User: The target is TonB from Cytophagales, possibly just one domain of the protein.

Target sequence: MKSRISILFLLFAFMTFAASAQSADTATEKEVWMPSKSIPVAEYYKGGQEAMYKFIDKQIQYPALARKNRVQGECIIGFTLNEDGSTSGFRVLKNAGAGTGEEAMRIAKMLKFKAPGPGFGMVASVPIMFKL

Starting antibody Fv, with heavy (HC) and light (LC) chains each numbered sequentially: VH: QVQLQQSAAELARPGASVKMSCKASGYTSDKDSSHWIKQRPGQGLEWIGYIYLSTGSTEYNQKFRDKTTLTADKSSSTAYMQLSSLTSEDSAVYYCARLVRKEKYTFYWGQGTLVTVSA VL: QAVVTQESALTTSPGETVTLTCRSSTGAVTTSNLANWVQEKPDHLFTGLIGGTSNRTPGVPARFSGSLIGDKAALTITGAQTEDEAIYFCALYFKRHLVFGGGTKLTVL

A model of the two together, with the target as the first chain:
């Protein structure tokens, strides 16, 4: 508990500085959405939360129906991060509709995590924003 | 009822590398971690690191990170440890141990592999 | 870097109850440390006794039990026997890293 809380706080601070330290700060670079709060499972993603959301942004294929109907919003995918680093138990916890839930699920299943280790598996929630 | 069989003793010169093995039998779960432990004569136990056969994920004691490489063959239930750039300080008995999640984290130990480094 | 500390030696007699302790330099031992107890007998024979604080490895005699006592992990041998003369190591997890104690030599006279 104590080291997890400290790691999450440091990762959030680092992510903030890393985003501001990008010297090639173009509008394209600043369009990568990230949640304002730390995502606990991102501690186990190589490169932390910033790297995880850069990967998510690169993978999003905006559903044609959602684009046509101007559907925007947050999807939330739940899953278990097992202590060996595998993932299981995927669910759509929040769906913005028009195919966005399915797209969020596809992306969530692509995420690769470091093993949290014996006794440190967790239930995870990953928000994925669809914004035009 | 996990049994671990480790490879035979190694005699090596300084600067060489050795690779030892640890094969599990009776093992039914790929979610367990395989650990490696060093014991020098007259000294206690030092944890080297672990590997998950299921995913290949590893964790190392920082002291051993530049000395050791852990690998595994899931199909044969075998874990491997390579020691590189050997010195006399690497002379020890090296144990593998399997941490069994279903038994709520009990350990089963191999018989050890003696490594002797001499000029 | 965490240090795990055990008694260096203890002496008991057959039929007595003896408790070995395992202390962490970082604070109180909790269940998240997954305390593990291992017996070493002559010719480098290692046998896992207890894992996850209190869970006996199948086949280990019931006289061996594990617990948390105060801020330490403990191995209790209820009704010690002469064959229990051995060195006992504890190991504690600190997240993904495992640290062994120095071992306790138990003499049964």

Reply: All structures and binding effects here are predictions, since none of these binders has been made or tested.

User: The first round is HC Y52R. The tyrosine lies against target E83, D84, A115 and G117 and hydrogen-bonds to the E83 backbone. What happens?

Reply: Predicted affinity falls sharply, and no reliable complex emerges. Arginine could pair with the acidic residues, but probably cannot replace the ring's broad packing surface.

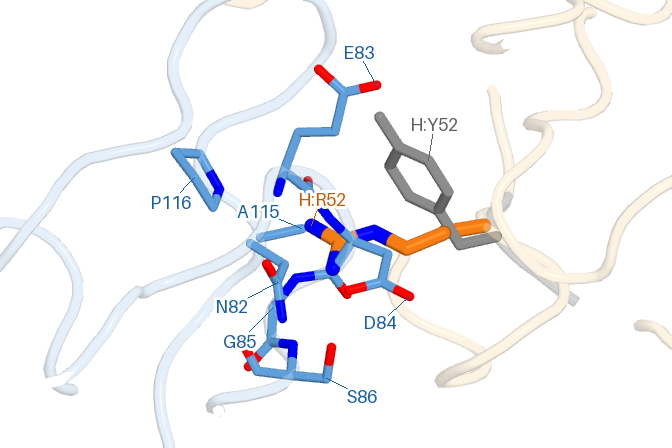
HC Y52R overlaid on the earlier pose near target E83, D84 and A115, with the old side chain gray, the new one orange and target residues blue. Each close-up shows one of several predicted models, with close polar atoms joined by dashes; the text follows the consensus of the predictions, so the two can differ.

User: What about HC L99M? The leucine rests against target P118.

Reply: Predicted binding is much weaker, with no dependable placement of the antibody. A compact, branched side chain may support the proline better than flexible methionine.

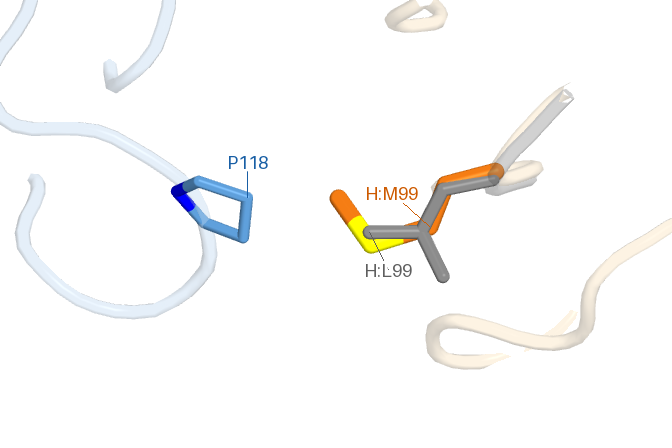
HC L99M overlaid on the earlier pose beside target P118.

User: LC L34 also touches target P118. How does LC L34M fare?

Reply: It is predicted to be harmless, with no clear gain, so leucine stays. Methionine keeps the proline contact, suggesting some latitude here. HC Y105 gains packing with target G119, while LC K95 loses it with target F120.

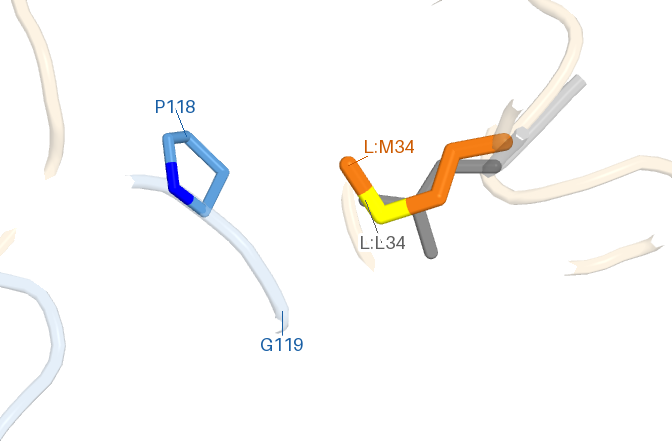
LC L34M beside target P118 and G119.

User: Next comes HC S57V + HC T106S + LC R96F. HC S57 hydrogen-bonds to the target's A115 backbone, HC T106 has no lasting contact, and LC R96 touches target P116 near K114.

Reply: Predicted affinity rises, making this the best design so far. LC F96 lies against target Y44, K114, A115 and P116, with a backbone-to-backbone hydrogen bond to P116. HC V57 meets target K114 and A115, while HC S106 makes no steady contact. HC Y50 gains a bond to the A115 backbone, HC Y52 shifts its bond to the E83 side chain, and HC E59 loses its salt bridge to K114. Added nonpolar packing and less repulsion from that lysine plausibly help, though no single substitution can be credited.

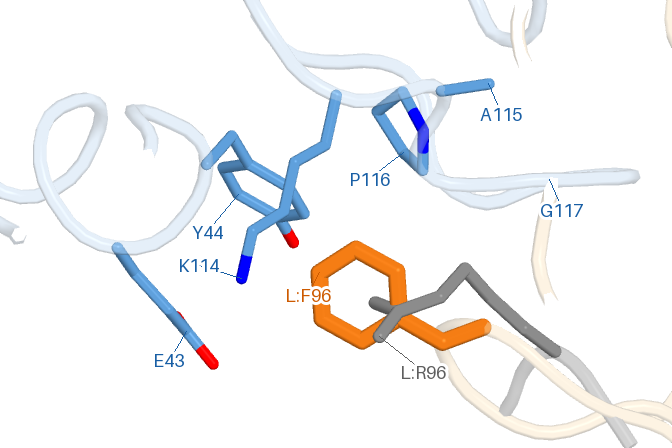
LC R96F among target Y44, K114, A115 and P116.

User: On this new background, what does HC Y52R do? The tyrosine still touches the same target residues.

Reply: Again predicted affinity drops steeply, leaving no credible pose. The need for the ring seems to persist despite the changes nearby.

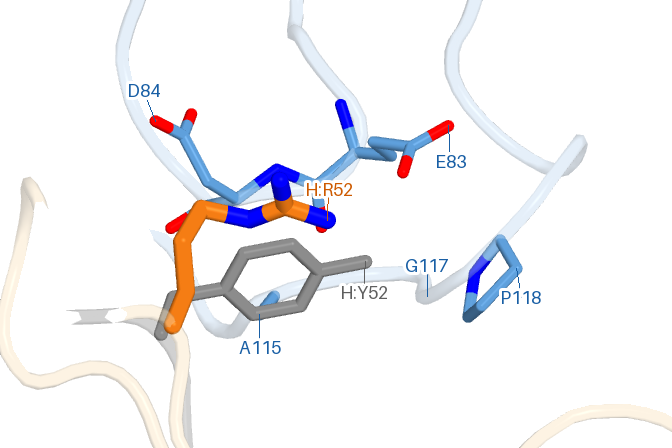
HC Y52R overlaid on the earlier pose near target E83, D84, A115 and G117.

User: And HC S33I, where the serine only grazes target P118?

Reply: It is expected to hurt badly, and the binding arrangement becomes uncertain. So faint a contact explains little, but there may be no room for isoleucine.

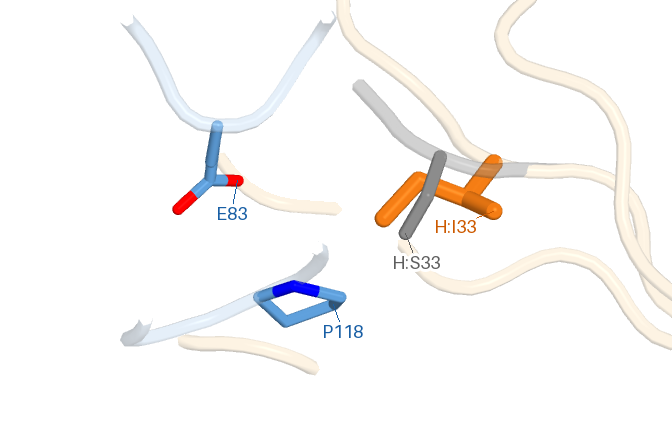
HC S33I near target E83 and P118.

User: HC Y50 hydrogen-bonds to the target backbone along A115 to G117 and rests on G117. What comes of HC Y50H?

Reply: Predicted binding is far weaker, without a trustworthy pose. Histidine is shorter and probably cannot reach the backbone as the tyrosine hydroxyl does.

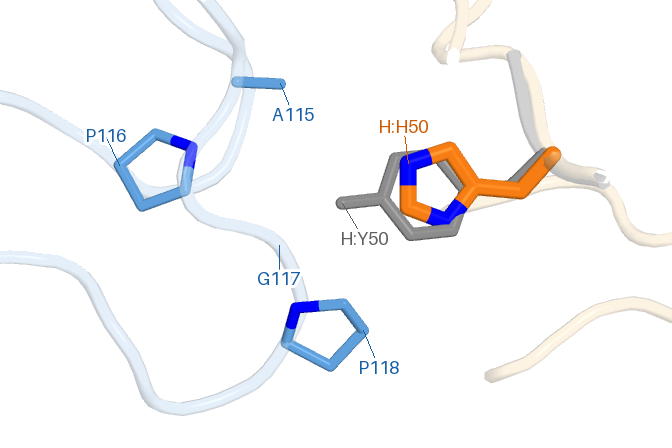
HC Y50H beside target A115 through P118.

User: Now HC S54T + LC F94L + LC F96L. HC S54 hydrogen-bonds to target D84, LC F94 brushes target F120, and LC F96 covers target Y44 and K114 through P116.

Reply: The combination is predicted to be very harmful, and no convincing complex forms. Losing the broad ring at LC 96 is a plausible cause, but the other substitutions may contribute.

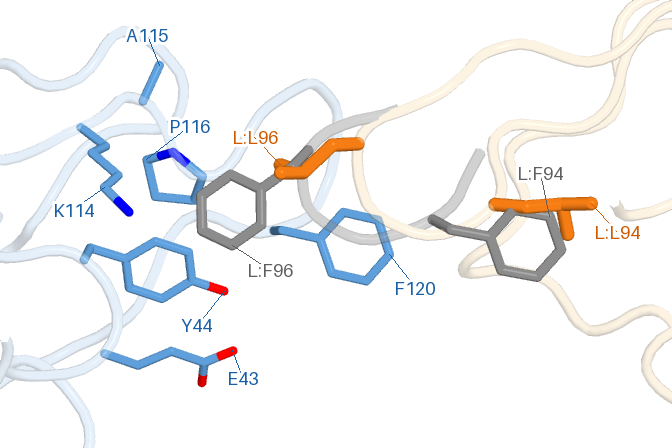
LC F94L + LC F96L near target Y44, K114, P116 and F120.

User: What about LC Y93F? The tyrosine sits against target P118.

Reply: Predicted binding is stronger, and this becomes the best design so far. Phenylalanine keeps the same contact, so the contacts don't explain the gain. Perhaps it avoids burying a poorly satisfied hydroxyl.

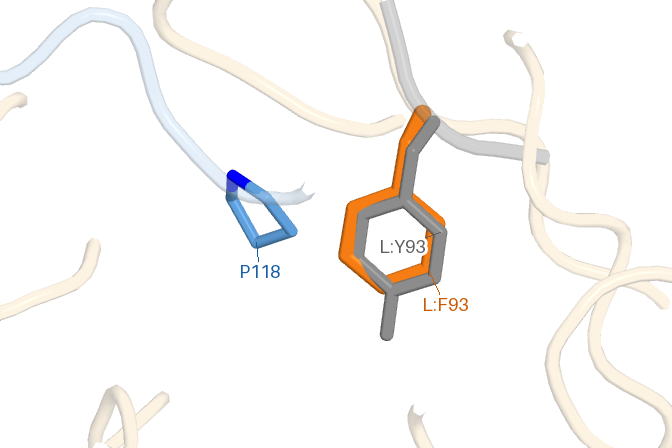
LC Y93F beside target P118.

User: Then comes HC Y52S + HC S54T + LC S32G. HC Y52 and HC S54 hydrogen-bond to target E83 and D84 respectively, and LC S32 skims target F120.

Reply: Predicted affinity falls a long way, with no reliable pose. Removing the HC Y52 ring and its packing could explain this, as with arginine, though the effects cannot be separated.

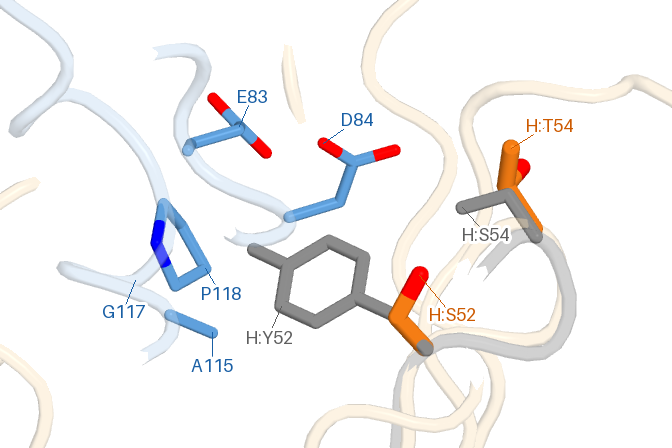
HC Y52S + HC S54T overlaid on the earlier pose near target E83, D84 and A115.

User: HC T55 touches target D84 and S86 and hydrogen-bonds to the D84 backbone. How does HC T55W do?

Reply: Binding is predicted to weaken greatly. Tryptophan keeps only the S86 contact, while HC Y52 loses target G117 and HC V57 loses target K114. The bulky ring probably displaces this antibody loop, besides giving up the hydroxyl's bond.

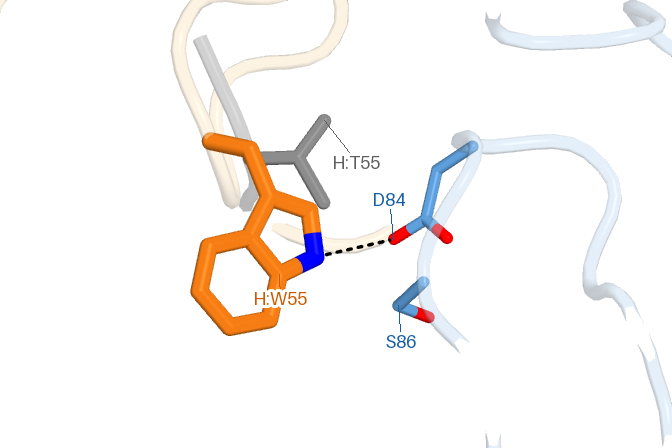
HC T55W near target D84 and S86.

User: And HC D30P, at a position with no lasting target contact?

Reply: Predicted affinity is essentially unchanged, so aspartate stays. Proline makes no steady contact either, and the loop apparently tolerates its rigidity.

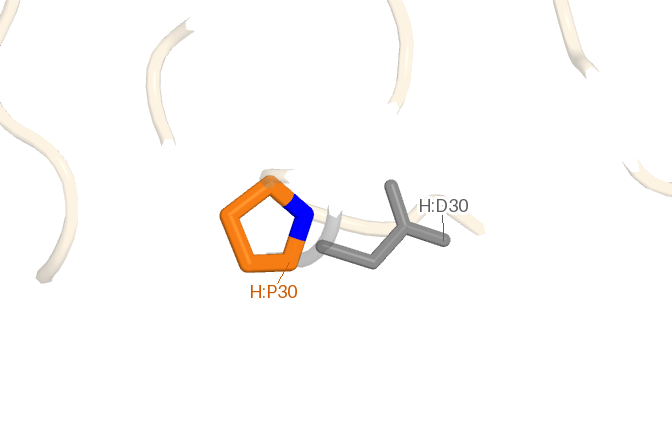
HC D30P, with no target residue close enough to show.

User: What does LC F93W do to the ring resting on target P118?

Reply: It is expected to hurt considerably. Tryptophan reaches target G117, P118 and F120 and hydrogen-bonds to the P118 backbone. However, HC Y50 loses its hold on target G117, and HC Y52 its bond to target E83. The larger ring seems to gain contacts at the expense of more valuable ones.

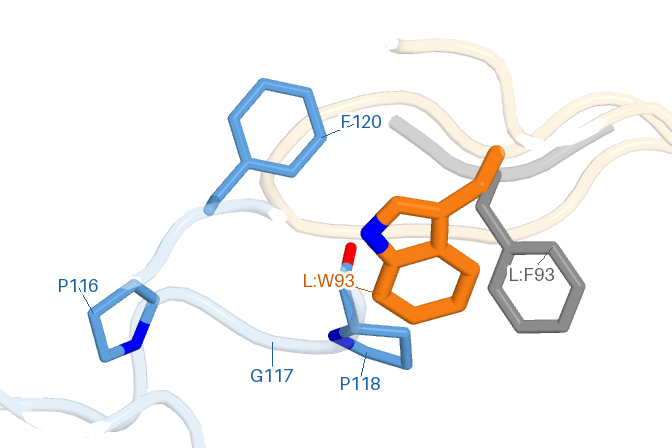
LC F93W beside target G117, P118 and F120.

User: Next is HC K31H + HC Y105R + LC L34F. HC K31 grazes target D84, HC Y105 hydrogen-bonds to target E83, and both HC Y105 and LC L34 touch target P118.

Reply: Predicted binding is much weaker, and the antibody has no well-defined placement. Altering both neighbours of the proline may spoil its fit, but blame cannot be assigned individually.

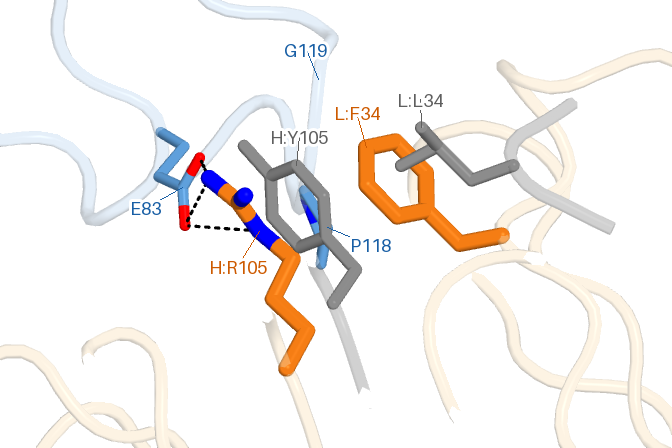
HC Y105R + LC L34F near target E83, P118 and G119.

User: What about HC T58A? The threonine has no steady contact with the target.

Reply: It is predicted to be helpful, giving a new best design so far. Alanine makes no steady contact itself, but neighbouring HC E59 now touches target A115 and hydrogen-bonds to its backbone. The effect is probably indirect, letting this stretch of the antibody settle against the target.

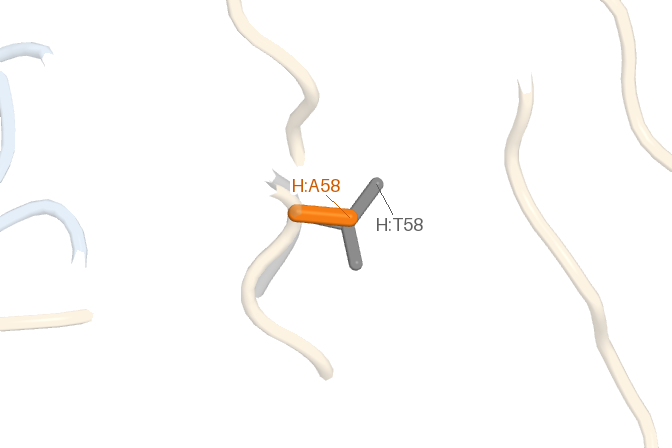
HC T58A, with no target residue near enough to be drawn.

User: HC Y50 now rests on target G117 and P118, with its bonds to the A115 to G117 backbone. What happens with HC Y50M?

Reply: Predicted affinity drops heavily. Methionine keeps only the P118 contact, HC Y52 loses target G117, and HC E59 loses target A115. As with histidine, the likely problem is the absence of a hydroxyl held at the right distance.

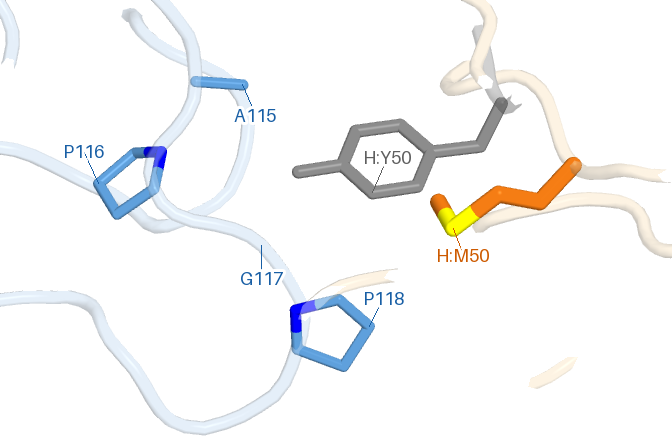
HC Y50M beside target A115 through P118.

User: And HC S54T + HC E59D + LC F93Y? The current residues contact target D84, A115 and P118, respectively.

Reply: Together they are expected to hurt severely. HC T54 keeps the D84 bond, but the shorter HC D59 loses steady contact. LC Y93 bonds to the target's P116 backbone and touches G117, P118 and F120, while HC Y50 loses its bonds to P116 and G117. The restored hydroxyl may compete with HC Y50, though no substitution is isolated here.

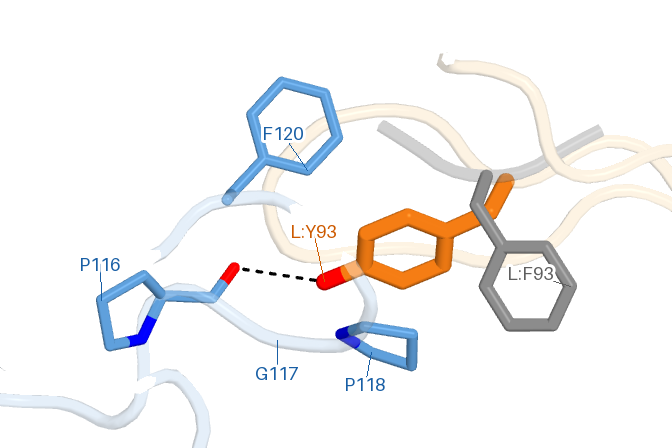
LC F93Y beside target P116, G117, P118 and F120.

User: Which design is best overall, and what does this target want?

Reply: The best carries HC S57V + HC T58A + HC T106S + LC Y93F + LC R96F. Its predicted binding is far stronger than the starting design's, with a confidently modelled interface.

Final sequence: VH: QVQLQQSAAELARPGASVKMSCKASGYTSDKDSSHWIKQRPGQGLEWIGYIYLSTGVAEYNQKFRDKTTLTADKSSSTAYMQLSSLTSEDSAVYYCARLVRKEKYSFYWGQGTLVTVSA VL: QAVVTQESALTTSPGETVTLTCRSSTGAVTTSNLANWVQEKPDHLFTGLIGGTSNRTPGVPARFSGSLIGDKAALTITGAQTEDEAIYFCALFFKFHLVFGGGTKLTVL

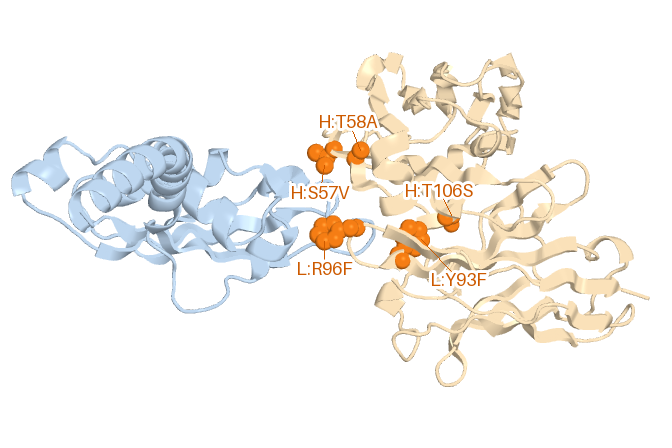
The final complex, with the target pale blue, the binder pale orange and side chains that differ from the start as orange spheres.

The predictions favor a close fit around the target's A115 to F120 loop. That means tyrosine at HC 50 to hydrogen-bond to the backbone, with HC L99, HC Y105, LC F93 and leucine or methionine at LC 34 surrounding P118.

At target E83 and D84, they favor the ring of HC Y52, supported by HC R101, HC Y105 and the small hydroxyl side chains of HC S54 and HC T55. Near target Y44 and K114, the preferred design has nonpolar LC F96 and HC V57, which arrived together, while LC K95 pairs with target E43. Alanine at HC 58 appears to help HC E59 reach target A115.

The predictions argue against replacing HC Y50, HC Y52 or HC L99, adding bulk at HC 33 or HC 55, and putting tyrosine or tryptophan at LC 93. Extra contacts are not expected to help when they disturb the hydrogen bonds already holding the target's loops.